# Substitutions in an antibody against a mycobacterial acyl carrier protein

The target, acyl carrier protein from Mycobacteriaceae: MKPSTPEAVSAALTEILRDDMNVDVRRVTPESRLIDDVGLDSVAFAVGMVAIEDKLGVALSEEDLLSCDTVGDLEAAILIKVPAAQANS

The starting antibody Fv: VH: EVQLVQSGAEVKKPGASVKVSCKASGYTFTSYYMHWVRQAPGQGLEWIGYIDPSTGRATYARKFQGRVTMTADTSTSTVYMELSSLRSEDTAVYYCARPERRSRGSFAYWGQGTLVTVSS VL: DVQVTQSPSSLSASVGDRVTITCRSSQSLQTNLGYLGLSWYLHKPGKAPQLLIYEASKRASGVPDRFSGSGSGTDFTLTISSLQPEDFATYYCQQSLMLPPTFGQGTKVEIK

Structure prediction before any mutation:
Amino acid sequence: MKPSTPEAVSAALTEILRDDMNVDVRRVTPESRLIDDVGLDSVAFAVGMVAIEDKLGVALSEEDLLSCDTVGDLEAAILIKVPAAQANS
Amino acid sequence: EVQLVQSGAEVKKPGASVKVSCKASGYTFTSYYMHWVRQAPGQGLEWIGYIDPSTGRATYARKFQGRVTMTADTSTSTVYMELSSLRSEDTAVYYCARPERRSRGSFAYWGQGTLVTVSS
Amino acid sequence: DVQVTQSPSSLSASVGDRVTITCRSSQSLQTNLGYLGLSWYLHKPGKAPQLLIYEASKRASGVPDRFSGSGSGTDFTLTISSLQPEDFATYYCQQSLMLPPTFGQGTKVEIK
């Protein structure tokens, strides 16, 4: 079952950053810039996108990615796409 | 300057549908989701859903699933929200709202609101 | 759904008063990476809501510095350090972390 709570999604993203994208997550904040501060290149992004889809079930569009400057942007882009099936009203 | 301009007030009978428009200007229309939020008289704010204008895909609150349809027309930079099978409790001011950043949920820009009155 | 509950539901205050409004969430609004998904709005009848605070403590553009936000986890506070005549309104907190975004029931700030 794929993560669906904010805590579980954030934890999975943290693992992807650390394990699949080789990021030192101890220094990462929501304001950390993906390229300038974290240092991600095109290969790391490609690996990360595959891992995000595999582990979280979220496929980010080109427009989604173009709008992601910071780690916080990436996390938000994932969370807004996690299925609303968990919402019971 | 970001502006969201909505269509005018509507009066509807129960069972009818209403379609509210929201015309955006002052930014790249397809770069931001457009959300809809309503406020019934004497009530708080209630989220309805959002549309991604770049893909035309929408996500709706469970309460509105099956009754709401959101569409986007990129040629006019306009989002539409249609609510069907109207009931008296759907009487509310309906707002379109754009987040500060594409996928964030903090609504920095709002339309002026559209009053929809449902009465027999 | 994540529920947010405001306190108080209403209050009466005079110009110049310090006003504090609290918001409590049914789940943590703080992510593992430190993002705080809580926003505050001001709403007056006949006008659109106005974003005051995002990410718990960041003031939106053009918002006076008498408005401040604080908190983490499940407990958040909006403070108005010196109430002005234009601040008599209803205030809403909103969780913006996950769908559906949910709003508190509102706090009406009335002139005493």

The site is largely helical. In the starting design, the heavy chain faces the target's acidic E63, D64 and D73, while the light chain reaches across target P6, S10, L13, P30 and E75. Both chains meet the target's hydrophobic I80.

Numbering is sequential along each chain, rather than following an antibody scheme. All structures and binding effects here are computed, not measured.

## Heavy-chain Y33D

Problem: What does a small acid do in place of this CDR-H1 tyrosine?

Solution: Heavy-chain Y33D is predicted to bind much more weakly. The tyrosine hydrogen-bonds to target D64 and rests against I80, whereas aspartate holds no steady contact. Its negative charge probably also sits poorly near D64. The start remains the best design so far.

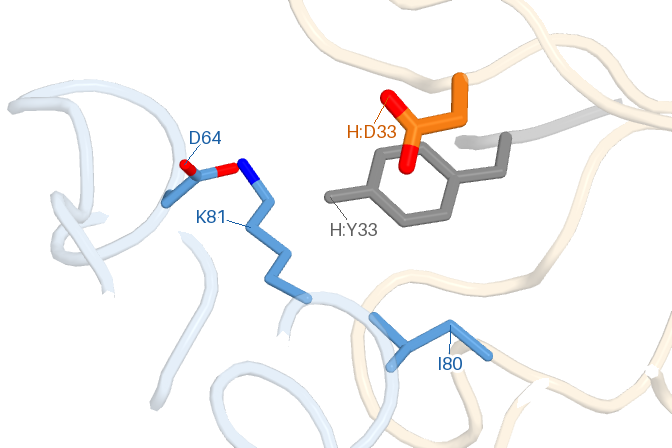
Heavy-chain Y33D, with the old side chain in gray, the new one in orange, and target D64, I80 and K81 in blue. In every panel, a dashed line is a polar contact in that particular model; a bond that most other predictions lack is treated as absent in the text.

## Heavy-chain R101K and light-chain G34Y

Problem: How does a candidate fare with lysine in CDR-H3 and an added ring in CDR-L1?

Solution: Together, R101K and G34Y are predicted to improve binding. Heavy-chain K101 keeps arginine's salt bridge to target D73, and light-chain Y34 lies against target P30, which glycine only grazes. Light-chain L33 also gains contact with target V71. This candidate cannot apportion the credit, and both substitutions carry forward.

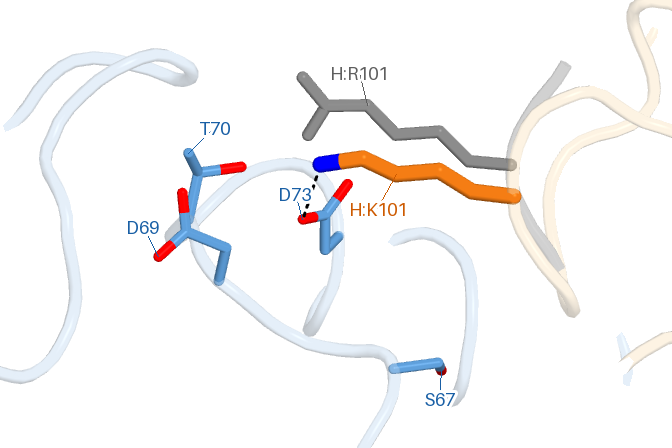
Heavy-chain R101K beside target S67, D69, T70 and D73.

## Light-chain L99D

Problem: What happens when a CDR-L3 leucine becomes aspartate?

Solution: The predicted effect of L99D is strongly negative, so leucine stays. It contacts target I80, a nonpolar surface likely to offer a charged group little in exchange for lost water. The candidate cannot be placed reliably on the target, leaving its new contacts unknown.

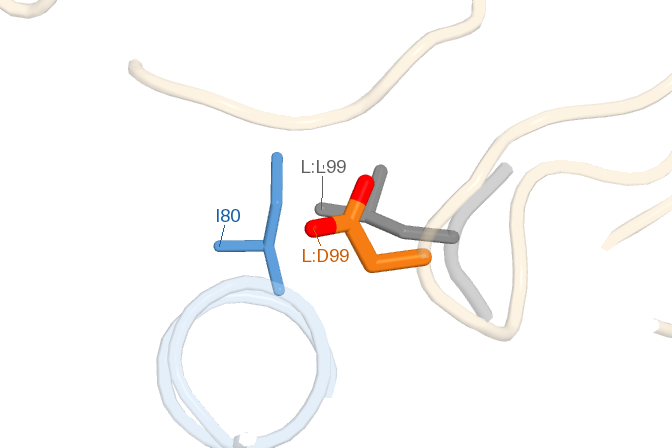
Light-chain L99D beside target I80.

## Heavy-chain R104F and light-chain L99P

Problem: What follows from phenylalanine in CDR-H3 and proline in CDR-L3?

Solution: R104F with L99P is predicted to impair binding severely, and the pair is set aside. Heavy-chain R104 forms a salt bridge with target D73, while light-chain L99 meets target I80. Phenylalanine cannot supply that bridge, but with two changes and no dependable model of the complex, the cause stays open.

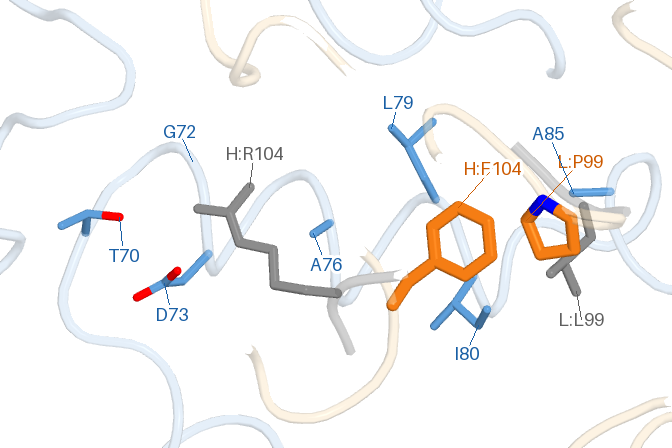
Heavy-chain R104F and light-chain L99P, with target residues including D73, A76 and I80.

## Heavy-chain K101H and R104N

Problem: How do histidine and asparagine compare with two basic CDR-H3 residues?

Solution: With K101H and R104N, the candidate is predicted to bind far more weakly, and neither is kept. Both outgoing residues form salt bridges with target D73. The new arrangement is uncertain, but asparagine is neutral and histidine mostly so, making lost charge pairing a plausible explanation.

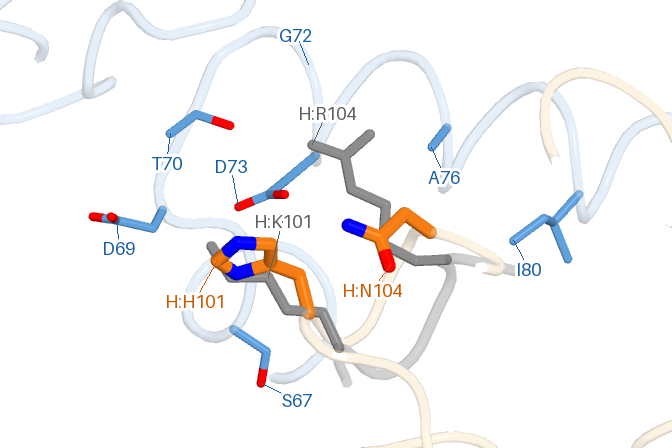
Heavy-chain K101H and R104N, with target residues including S67, D73 and A76.

## Heavy-chain Y50W and R104G

Problem: What comes of a larger ring in CDR-H2 and glycine in CDR-H3?

Solution: Y50W plus R104G has a large negative predicted effect and is dropped. Tryptophan preserves tyrosine's contact with target I80, but glycine gives up the D73 salt bridge and the contact with A76. That loss is the likelier cause, and a new hydrogen bond from heavy-chain Y33 to target K81 apparently fails to compensate.

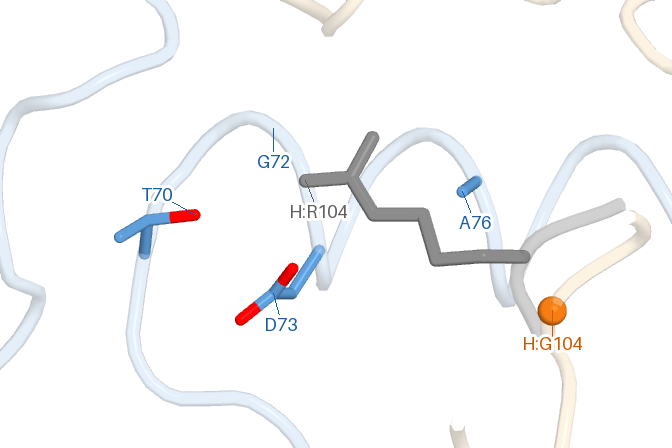
Heavy-chain R104G beside target T70, G72, D73 and A76.

## Heavy-chain Y33F and light-chain L33P

Problem: What if CDR-H1 takes phenylalanine and CDR-L1 takes proline?

Solution: Y33F and L33P together are predicted to impair binding greatly, so neither carries forward. Phenylalanine lacks the hydroxyl that heavy-chain Y33 offers target D64. Light-chain L33 makes a backbone hydrogen bond to target S10 and nestles among L13, V71 and E75, a fit proline could distort. Either change could matter, as the new complex is not modelled with confidence.

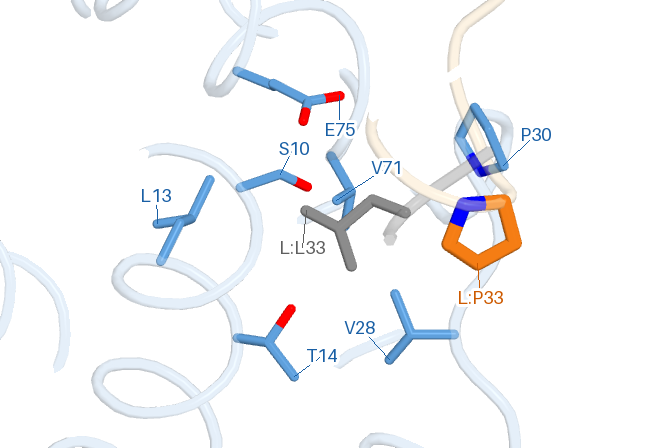
Light-chain L33P, overlaid on the earlier design's pose, near target S10, L13, V71 and E75.

## Heavy-chain Y33K and S54R

Problem: How does more positive charge near the target's acids affect the design?

Solution: The Y33K and S54R candidate is predicted to bind much more weakly and is set aside. Heavy-chain S54 only brushes target E63, but heavy-chain Y33 engages both D64 and I80. No reliable placement emerges for the replacements. Added charge may be a poor trade for tyrosine's ring and hydroxyl.

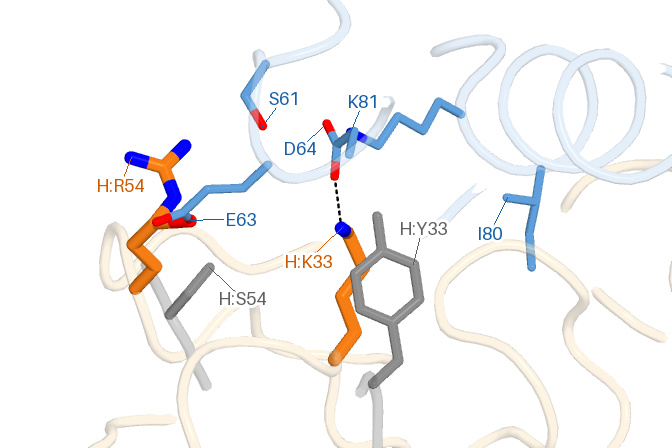
Heavy-chain Y33K and S54R near target E63, D64, I80 and K81.

## Heavy-chain S103L and light-chain Y35F

Problem: What is the effect of making CDR-H3 and CDR-L1 more hydrophobic?

Solution: S103L with Y35F is predicted to impair binding, and the best design so far stands. Heavy-chain L103 extends serine's contact with target A77 to D64 and I80, while light-chain F35 settles against target A76. However, heavy-chain Y33 loses its hold on D64 and I80, suggesting that the bulkier leucine crowds out a useful neighbor.

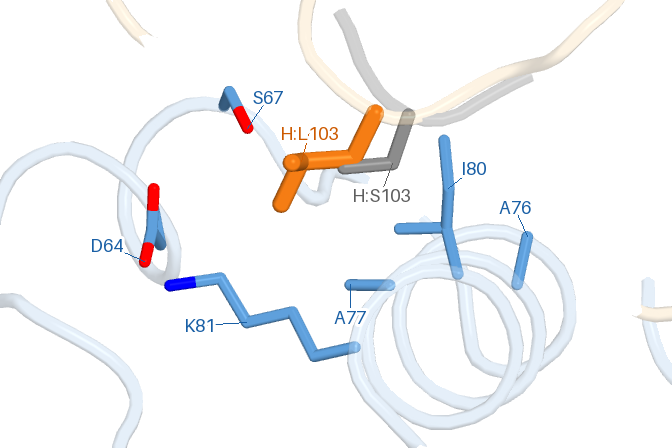
Heavy-chain S103L, with target residues including D64, A77 and I80.

## Heavy-chain R102Y and light-chain M98L

Problem: What do tyrosine in CDR-H3 and leucine in CDR-L3 bring?

Solution: For R102Y with M98L, the predicted effect is strongly negative, and both are left behind. Heavy-chain R102 forms a salt bridge with target D64 and lies along E63 and S67; light-chain M98 touches target P6. Removing a charge from this acidic patch is a reasonable suspect, though the new contacts cannot be established.

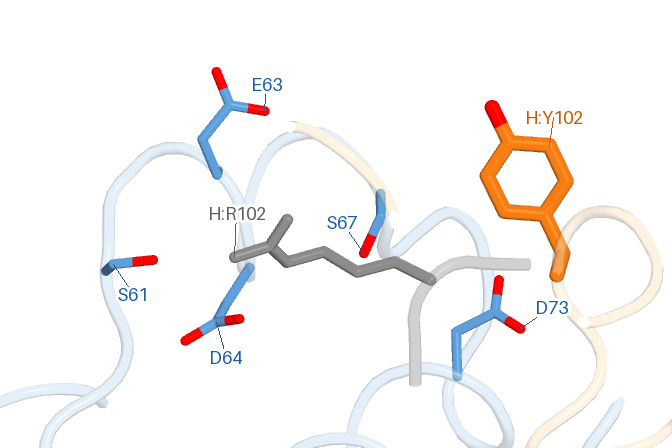
Heavy-chain R102Y, overlaid on the earlier design's pose, near target E63, D64 and S67.

## Heavy-chain K101S and R102S

Problem: How does CDR-H3 fare with serine at these adjacent positions?

Solution: K101S and R102S are jointly predicted to impair binding sharply and are not retained. Short, neutral serines cannot reproduce the salt bridges to target D73 and D64. That probably explains the result, although the candidate's position on the target is unresolved.

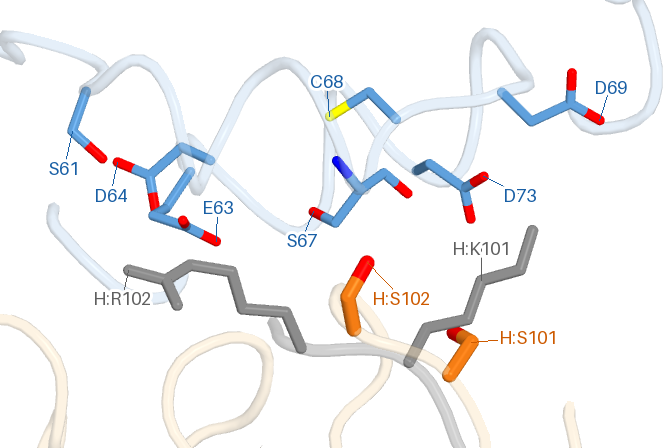
Heavy-chain K101S and R102S, overlaid on the earlier design's pose, near target E63, D64 and D73.

## Light-chain Y35L and L99P

Problem: What happens when leucine in CDR-L1 accompanies proline in CDR-L3?

Solution: With Y35L and L99P, the candidate is predicted to bind more tightly and becomes the best design so far. Light-chain L35 fits against target P30 and E75, which tyrosine only skims. Light-chain P99 keeps target I80 and adds P83. Nearby, light-chain L33 gains target L17, and light-chain M98 gains L79 and V82.

Broader nonpolar contact may explain the gain. Since this proline is tolerated here, heavy-chain R104F looks the likelier culprit in their earlier pairing.

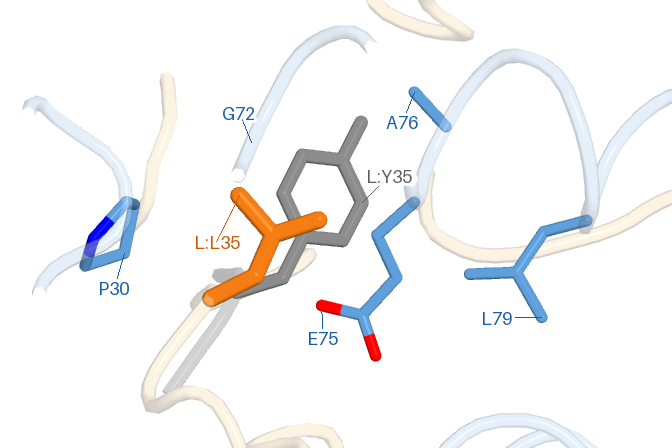
Light-chain Y35L, with target residues including P30, E75 and A76.

## Heavy-chain R102G

Problem: What does glycine do in place of this CDR-H3 arginine?

Solution: R102G alone has a large negative predicted effect, so arginine stays. Glycine has no side chain to pair with target D64 or reach E63 and S67, and it may loosen the loop. The new complex is uncertain, but this candidate isolates the position's importance.

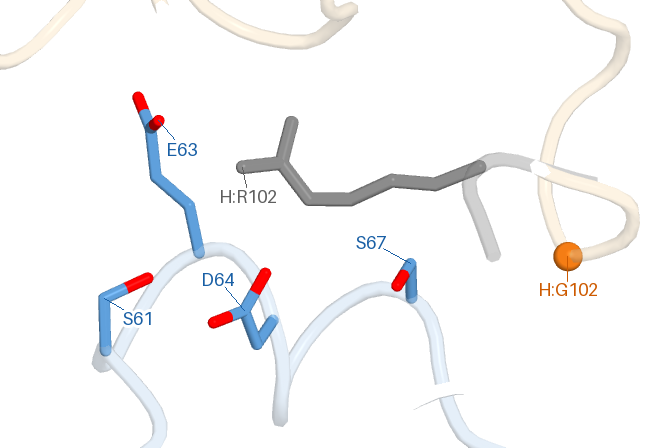
Heavy-chain R102G beside target S61, E63, D64 and S67.

## Light-chain Y34G

Problem: What happens when this CDR-L1 tyrosine returns to glycine?

Solution: Y34G leaves predicted binding about the same, and the best design so far keeps tyrosine. Contact with target P30 fades, light-chain L33 loses target V71, and light-chain P99 loses target P83, so these contacts seem dispensable here. Heavy-chain R101K may therefore have driven the earlier gain, though the light chain has since changed.

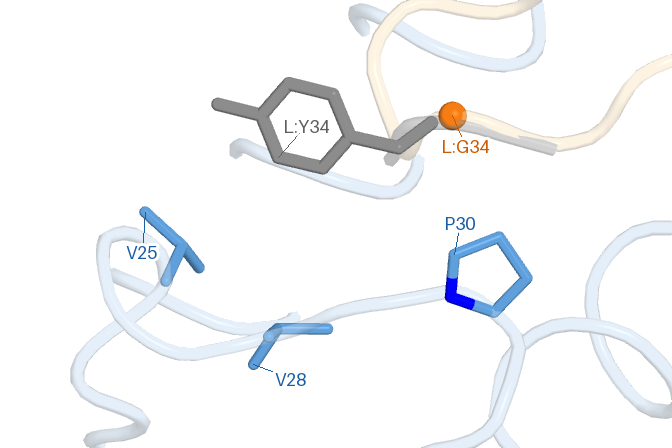
Light-chain Y34G beside target V25, V28 and P30.

## Light-chain P101L

Problem: How does leucine compare with proline at this CDR-L3 position?

Solution: P101L is predicted to improve binding and is kept. Proline makes no lasting target contact, whereas leucine reaches I80, plausibly burying more of its hydrophobic surface. Light-chain V2 also meets target P6. The gain comes despite heavy-chain D52 approaching the like-charged target D64 and lost contacts with target G72 and P83.

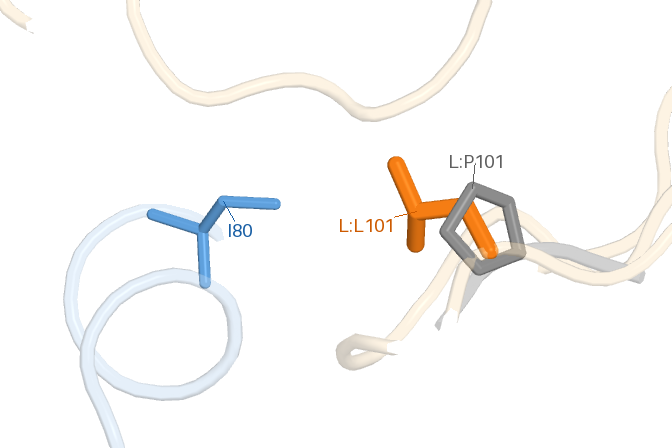
Light-chain P101L beside target I80.

## What this target wants from a binder

The best design overall: VH: EVQLVQSGAEVKKPGASVKVSCKASGYTFTSYYMHWVRQAPGQGLEWIGYIDPSTGRATYARKFQGRVTMTADTSTSTVYMELSSLRSEDTAVYYCARPEKRSRGSFAYWGQGTLVTVSS VL: DVQVTQSPSSLSASVGDRVTITCRSSQSLQTNLYLLGLSWYLHKPGKAPQLLIYEASKRASGVPDRFSGSGSGTDFTLTISSLQPEDFATYYCQQSLMPPLTFGQGTKVEIK

It carries heavy-chain R101K and light-chain G34Y, Y35L, L99P and P101L. It is predicted to bind far more tightly than the start, with a confidently modelled interface.

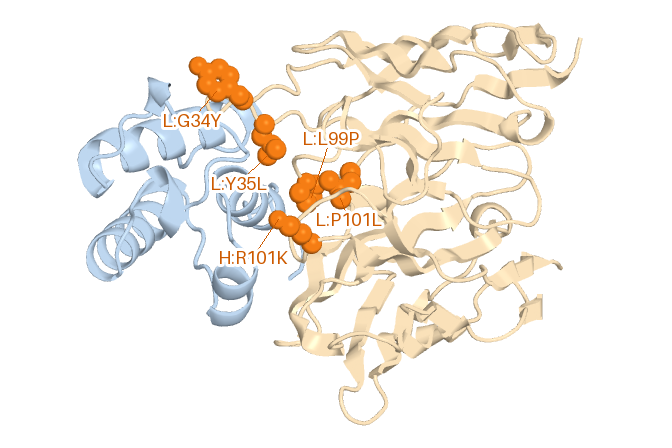
The final complex, with the target in pale blue, the antibody in pale orange, and side chains that differ from the start as orange spheres.

The predictions favor long, positively charged side chains in CDR-H3: heavy-chain R102 for target D64, and heavy-chain K101 and R104 for target D73. The evidence is cleanest for R102, since the others lose their charge only in paired substitutions. Beside them, the favored arrangement has heavy-chain Y33 spanning target D64 and I80, with a small heavy-chain S103 apparently leaving it room.

On the light chain, the predictions favor nonpolar side chains. P99 and L101 join heavy-chain Y33 and Y50 around target I80. Light-chain L33 covers target L13 and L17, L35 meets target P30 and E75, and M98 lies against target P6, L79 and V82. Light-chain position 34 accepts either tyrosine or glycine.

The predictions argue against neutralizing the basic CDR-H3 residues, putting a charge at heavy-chain 33 or an acid at light-chain 99, and probably against adding bulk at heavy-chain 103.